The target is the self-protective colicin-like immunity protein from Actinomycetes.

Target sequence: MTTHGEHRIRTWRRPSEVTPGSAVARQLDLMRRLVDGHLTGPDFARAWLAARRDLLHGGERVREPFERALSEVFYLLDDYPIDPALRSPGDTTDEQLHQGVRDALAKLADLER

Starting minibinder sequence: MTFLKFVERIWQAHLNGSLRSEEDFEKILAKYESDFTGEELIKIRKAAKYLIENYEIVDYEDILKVIQ

Backbone model:
């Protein structure tokens, strides 16, 4: 009989499996709020990246193709200056961020059994 | 690469958990180091140190104060 509290990895293959209150659950909620017009791009970026930090620290994992959908959002944010004054041609725009997150949510909806 | 844009980039790395050590910072800086003046590099290194030393997420506005 062995206790392994600090080595528990929560792994999910689709959104319906995600534990309420988890960092991944927060990322999904933020994505829906962005698409619904209830968050700005900068506010979304701050909160979504912070949730990513939390999931890495908390041992949360998602499997392919769930992981790929979230990675696409992360890549959009990699080129998305949060301060609008710092944006250049070629950076991710607010419009591209909105569309990319909408596309990711559509892919995630397709994963439901 | 401009000075403020790079500062935001390292702040975003801190925010998402990718900036935890001097080694992480040096990897990020390597591609862009020649874009900055010596004075800018001093400020960038000061910002990076502050970010690495803080366990809690630092507000972007606080980094702007560090580099003034």
């Amino acid at each position: 009989m062995t206790t392994h509290g600090e080595h528990r990895i929560r792994t999910w293959r689709r959104p319906s499996e995600v534990t309420p209150g988890s960092a991944v659950a927060r990322q999904l909620d933020l994505m829906r709020r962005l698409v619904d017009g209830h968050l700005t791009g900068p506010d979304f970026a701050r909160a979504w990246l912070a949730a990513r930090r939390d999931l890495l620290h908390g041992g949360e994992r998602v499997r392919e193709p769930f992981e790929r959908a979230l990675s696409e959002v992360f890549y959009l944010l990699d080129d998305y200056p949060i301060d609008p004054a710092l944006r250049s041609p070629g950076d991710t725009t607010d419009e591209q961020l909105h569309q990319g997150v909408r596309d990711a949510l559509a892919k995630l909806a397709d994963l439901e059994r | 690469m401009t000075f403020l844009k790079f500062v935001e980039r390292i702040w975003q790395a801190h925010l998402n958990g990718s900036l935890r050590s001097e080694e992480d910072f040096e990897k990020i800086l390597a591609k862009y180091e020649s874009d900055f003046t010596g004075e800018e590099l001093i400020k960038i290194r000061k910002a990076a140190k502050y970010l690495i030393e803080n366990y809690e997420i630092v507000d972007y506005e606080d980094i702007l104060k560090v580099i003034q």

Every structure and outcome here is a computed prediction, and none has been confirmed by experiment.

With alanine in place of the binder's Leu4, tyrosine in place of His14 and lysine in place of Arg20, the predicted hold on the target loosens sharply. In the starting design, His14 makes a backbone hydrogen bond with target Arg53, Arg20 hydrogen-bonds to target His57, and Leu4 grazes target Leu86. The variant cannot be placed reliably, and the loss cannot be assigned to any one substitution.

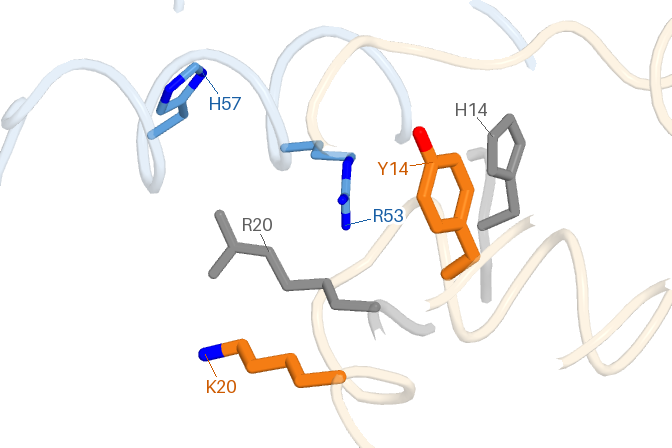
Tyrosine in place of His14 and lysine in place of Arg20, with old side chains gray, new ones orange, and target Arg53 and His57 blue. Each close-up shows one of several predicted models, with close polar atoms joined by dashes; only those that persist from model to model count as bonds in the text.

Judged against the running best, a variant with isoleucine in place of Glu8, serine in place of Gly17 and arginine in place of Ile57 has a far looser modelled hold. Glu8 lies against target Pro81, Ile82 and Leu86, Gly17 brushes target Arg53, and Ile57 rests on target Ala50 and Arg53. An arginine beside that target arginine could be repelled, but no dependable pose emerges to show it.

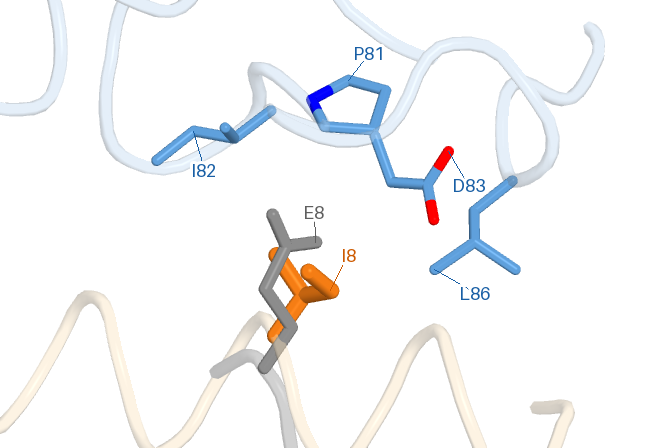
Isoleucine in place of Glu8, with target Pro81, Ile82, Asp83 and Leu86.

Lysine in place of His14, on its own, is predicted to bind much more loosely than the running best. The binder's position becomes uncertain. A backbone hydrogen bond need not depend on the side chain, so the trouble may be the positive charge brought near target Arg53.

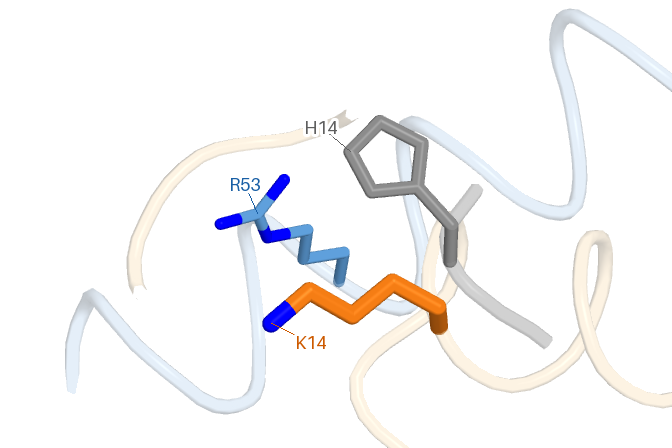
Lysine in place of His14, with target Arg53.

Consider tyrosine in place of Leu15, which greatly worsens predicted binding. The leucine, on the binder's first helix, nestles against Arg46, Leu49 and Ala50 of a target helix. A longer, rigid ring plausibly overfills this spot, although the variant gives no trustworthy structure.

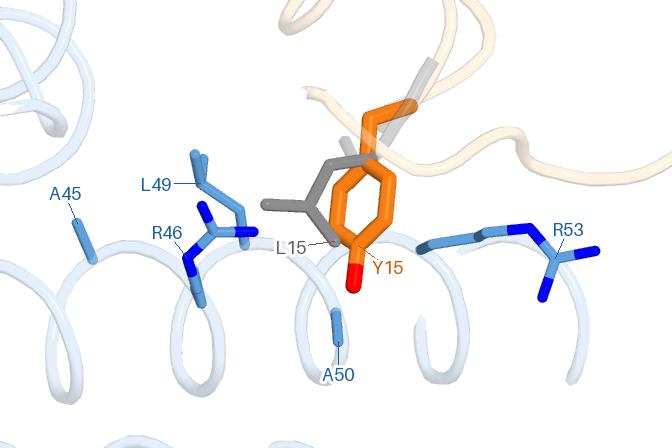
Tyrosine in place of Leu15, with target Ala45, Arg46, Leu49, Ala50 and Arg53.

Once the binder has arginine in place of Leu4, valine in place of Ile57 and tryptophan in place of Tyr60, affinity is expected to be lower. Leu4 and Tyr60 only skim the target, whereas Ile57 sits against target Ala50 and Arg53. Valine may thin that packing, but with the pose unresolved the cause stays open.

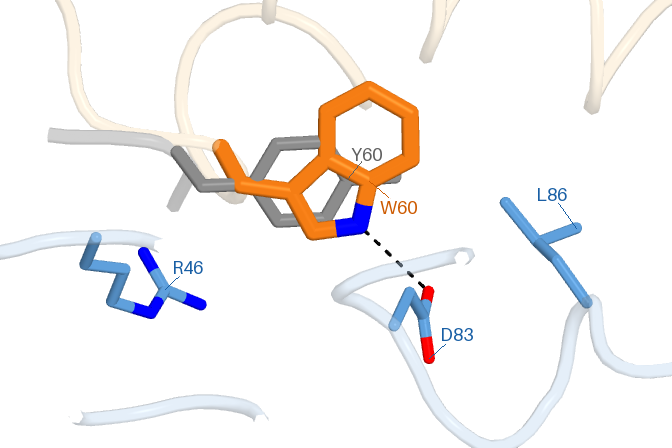
Tryptophan in place of Tyr60, with target Arg46, Asp83 and Leu86.

With methionine in place of Glu8, glutamate in place of Gln12 and valine in place of Asn16, the computed hold loosens greatly. Gln12 hydrogen-bonds to the backbone of target Tyr80 and leans on target Ile82, while Asn16 meets target Leu49 and Phe74. Glutamate lacks the amide's hydrogen-bond donor, one possible reason why this variant finds no settled pose.

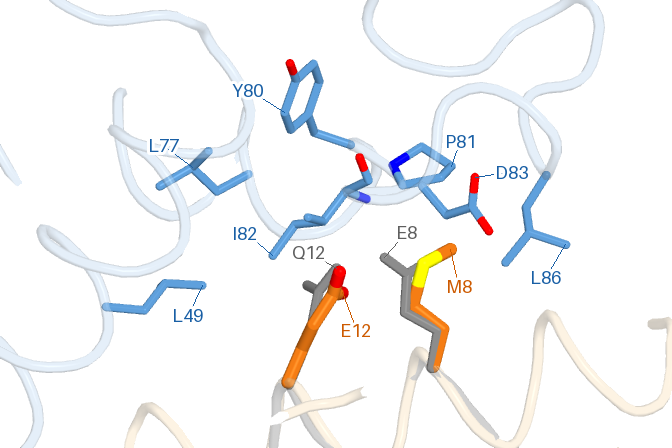
Methionine in place of Glu8 and glutamate in place of Gln12, laid onto the earlier pose near target Tyr80, Pro81, Ile82 and Leu86.

Judged against the running best, a variant with tryptophan in place of Gln12, aspartate in place of His14 and leucine in place of Asn54 has a far looser predicted hold. Tryptophan may be too bulky where Gln12 reaches the target backbone. However, His14 and Asn54 both adjoin target Arg53, and the effects cannot be separated in this poorly defined complex.

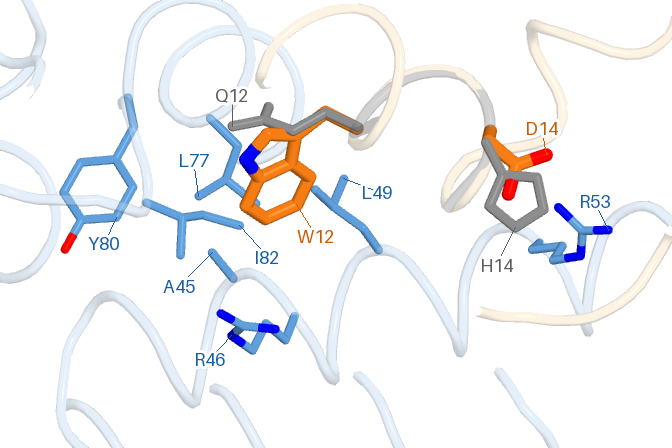
Tryptophan in place of Gln12 and aspartate in place of His14, laid onto the earlier pose near target Arg53, Tyr80 and Ile82.

Asparagine in place of Glu8 is predicted to bind far more tightly than the running best. The glutamate's packing against target Pro81 and Ile82 goes, as do its hydrogen bonds to the target backbone at Ile82 and Asp83. Asparagine keeps only the contact with target Leu86, but binder Gln12 gains a hydrogen bond to the backbone of target Ile82. A shorter, neutral, polar side chain may let Gln12 settle against this loop while removing a charge near target Asp83. The variant becomes the running best.

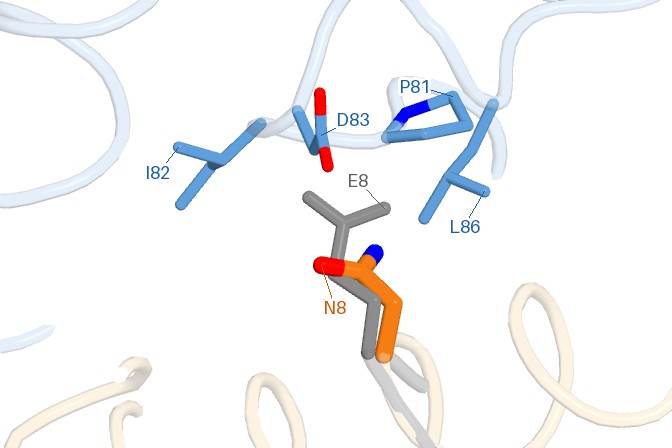
Asparagine in place of Glu8, with target Pro81, Ile82, Asp83 and Leu86.

Consider leucine in place of Arg9, which worsens modelled binding. Arginine lightly touches target Asp78 and Asp79, whereas leucine makes no lasting contact. Even a loosely held positive charge seems useful opposite these acids.

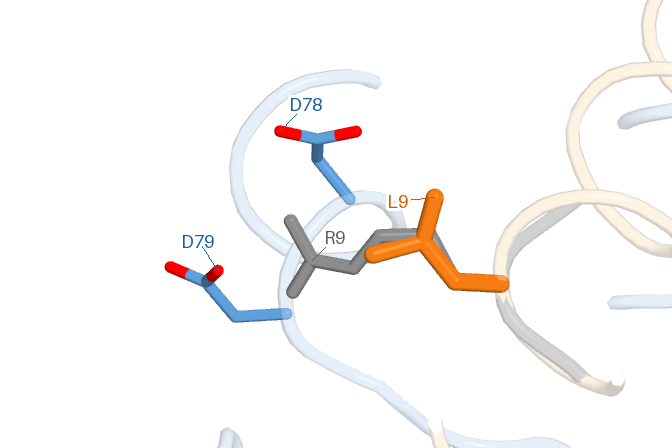
Leucine in place of Arg9, with target Asp78 and Asp79.

Once lysines stand in place of His14, Arg20 and Asn54, expected affinity is much lower. The original residues border target Arg53 and His57, and the new contacts cannot be read reliably. Lysine at position 14 is damaging alone in the earlier trial and may be so again.

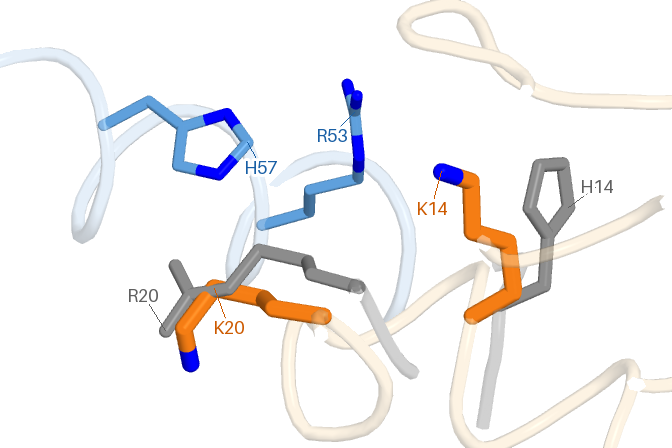
Lysines in place of His14 and Arg20, with target Arg53 and His57.

With glycine in place of Asn16, the predicted hold tightens. Packing against target Leu49 and Phe74 disappears, while a backbone hydrogen bond with target Arg52 remains. The contacts alone do not explain the gain, though glycine's conformational freedom may ease that bond at the end of the binder's first helix. Gly16 joins Asn8 in the running best.

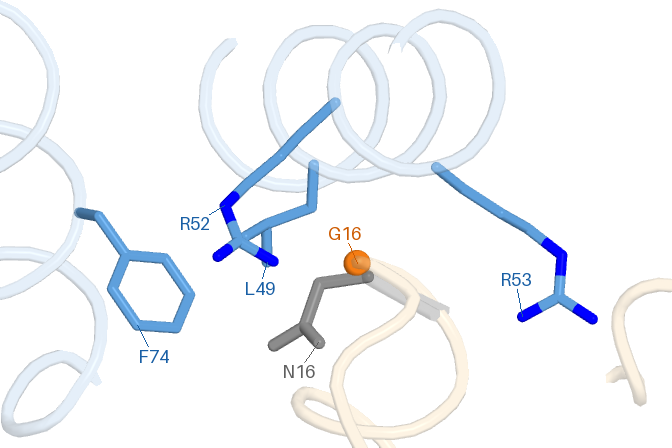
Glycine in place of Asn16, with target Leu49, Arg52, Arg53 and Phe74.

Judged against the running best, the variant with valine in place of Trp11 has a looser computed hold. The broad indole spans target Arg46 and Ile82, and valine, apparently too short, keeps neither contact. Binder Leu15 also loses its packing against target Arg46, and binder Ile57 against target Arg53. New contacts to Arg53 from the binder's Leu15, Tyr55 and Val58 evidently do not compensate.

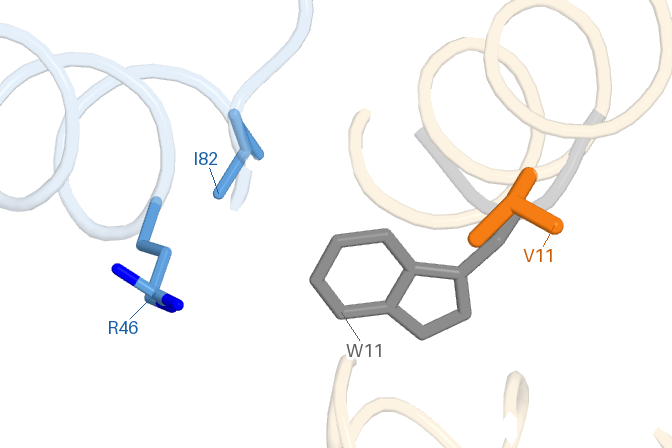
Valine in place of Trp11, with target Arg46 and Ile82.

Serine in place of Asn8, lysine in place of Arg9 and glutamate in place of Tyr55 together give tighter predicted binding than the running best. Ser8 only grazes target Leu86. Where Arg9 in the running best forms salt bridges with target Asp78 and Asp79, lysine pairs with Asp79 and hydrogen-bonds to the backbone of Asp78. Glu55 gives up the tyrosine's packing against target His57 but retains the backbone hydrogen bond with target Arg53, whose charge it may complement. No substitution can be credited alone, and all three are carried forward.

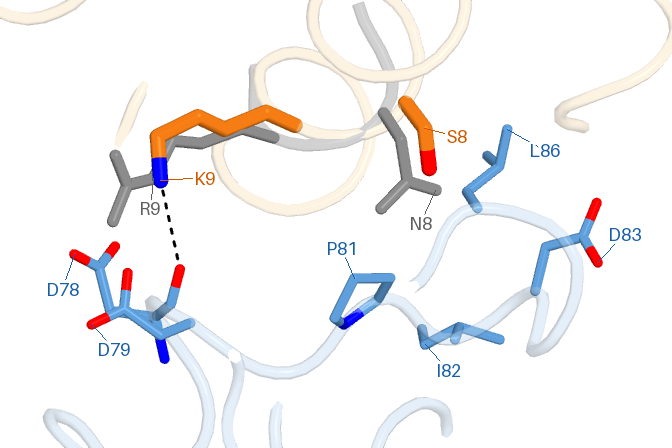
Lysine in place of Arg9 and serine in place of Asn8, near target Asp78, Asp79 and Leu86.

Consider phenylalanine in place of Arg20, which leaves predicted binding about the same. Arginine skims target Leu56 and His57; the ring lies against His57, and binder Leu15 picks up packing with target Ala50. The added contact brings no evident benefit, so Arg20 stays.

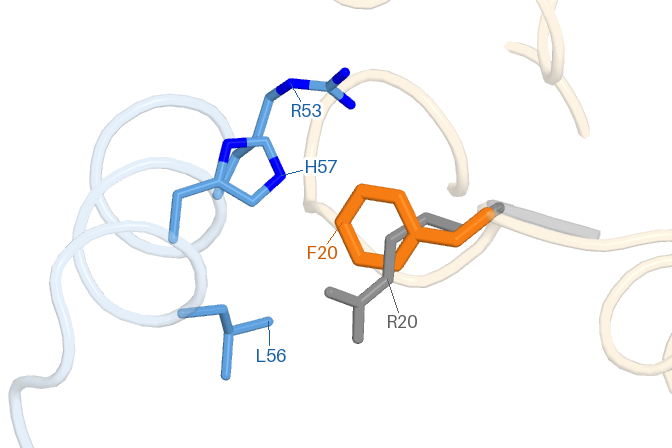
Phenylalanine in place of Arg20, with target Arg53, Leu56 and His57.

Once glycine is in place of Leu4, expected affinity is essentially unchanged. Either residue makes only glancing contact with target Leu86, suggesting that the side chain contributes little. The running best keeps its leucine.

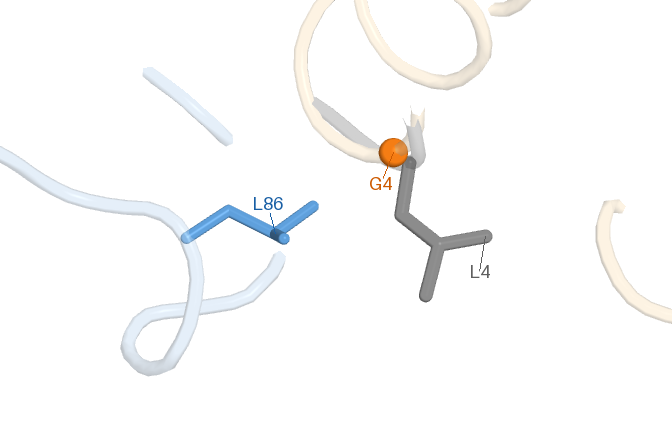
Glycine in place of Leu4, with target Leu86.

With phenylalanine in place of Leu4, the modelled hold is again about the same. The ring scarcely reaches target Leu86, as befits a position at the rim of the interface, and it is not adopted.

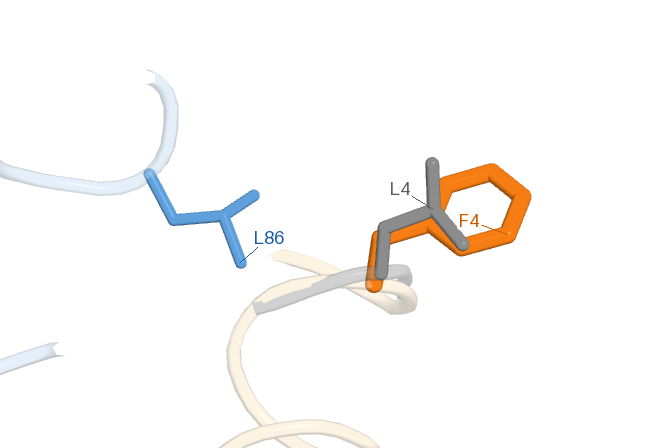
Phenylalanine in place of Leu4, with target Leu86.

The best design overall carries Ser8, Lys9, Gly16 and Glu55. Its interface is confidently modelled, and its predicted binding is far better than that of the start.

Final sequence: MTFLKFVSKIWQAHLGGSLRSEEDFEKILAKYESDFTGEELIKIRKAAKYLIENEEIVDYEDILKVIQ

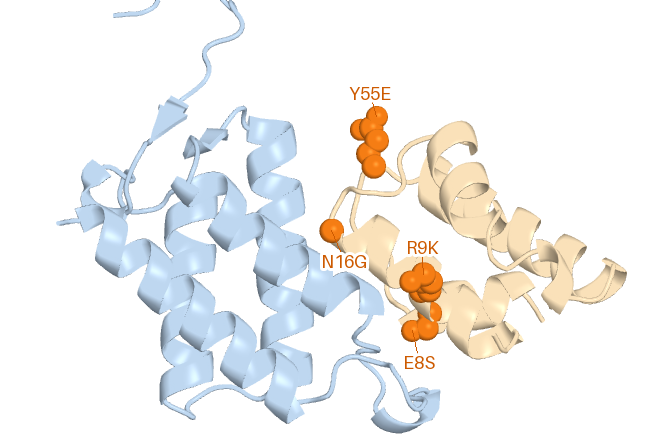
The final complex, with the target pale blue, the binder pale orange and the side chains that differ from the start as orange spheres.

Against this target, the predictions favor a binder whose first helix carries most of the interface. They prefer a large aromatic at position 11 across target Arg46 and Ile82, and leucine at 15 against target Arg46 and Leu49. Binder Gln12 supplies an amide for the backbone of target Tyr80 and Ile82. Positive side chains face the target's acids: Lys9 pairs with Asp79, and Lys5, never varied, pairs with Asp91 and hydrogen-bonds to target Ser88. A small, neutral, polar residue is favored at 8 and glycine at 16. Binder Gly16 and Ser18 hydrogen-bond with target Arg52, binder His14 and Glu55 make backbone hydrogen bonds with target Arg53, and binder Ile57 provides aliphatic packing against target Ala50 and Arg53.

The predictions disfavor glutamate at 8, leucine at 9, valine at 11, lysine at 14 and tyrosine at 15, and they offer no reward for an aromatic ring at 4 or 20.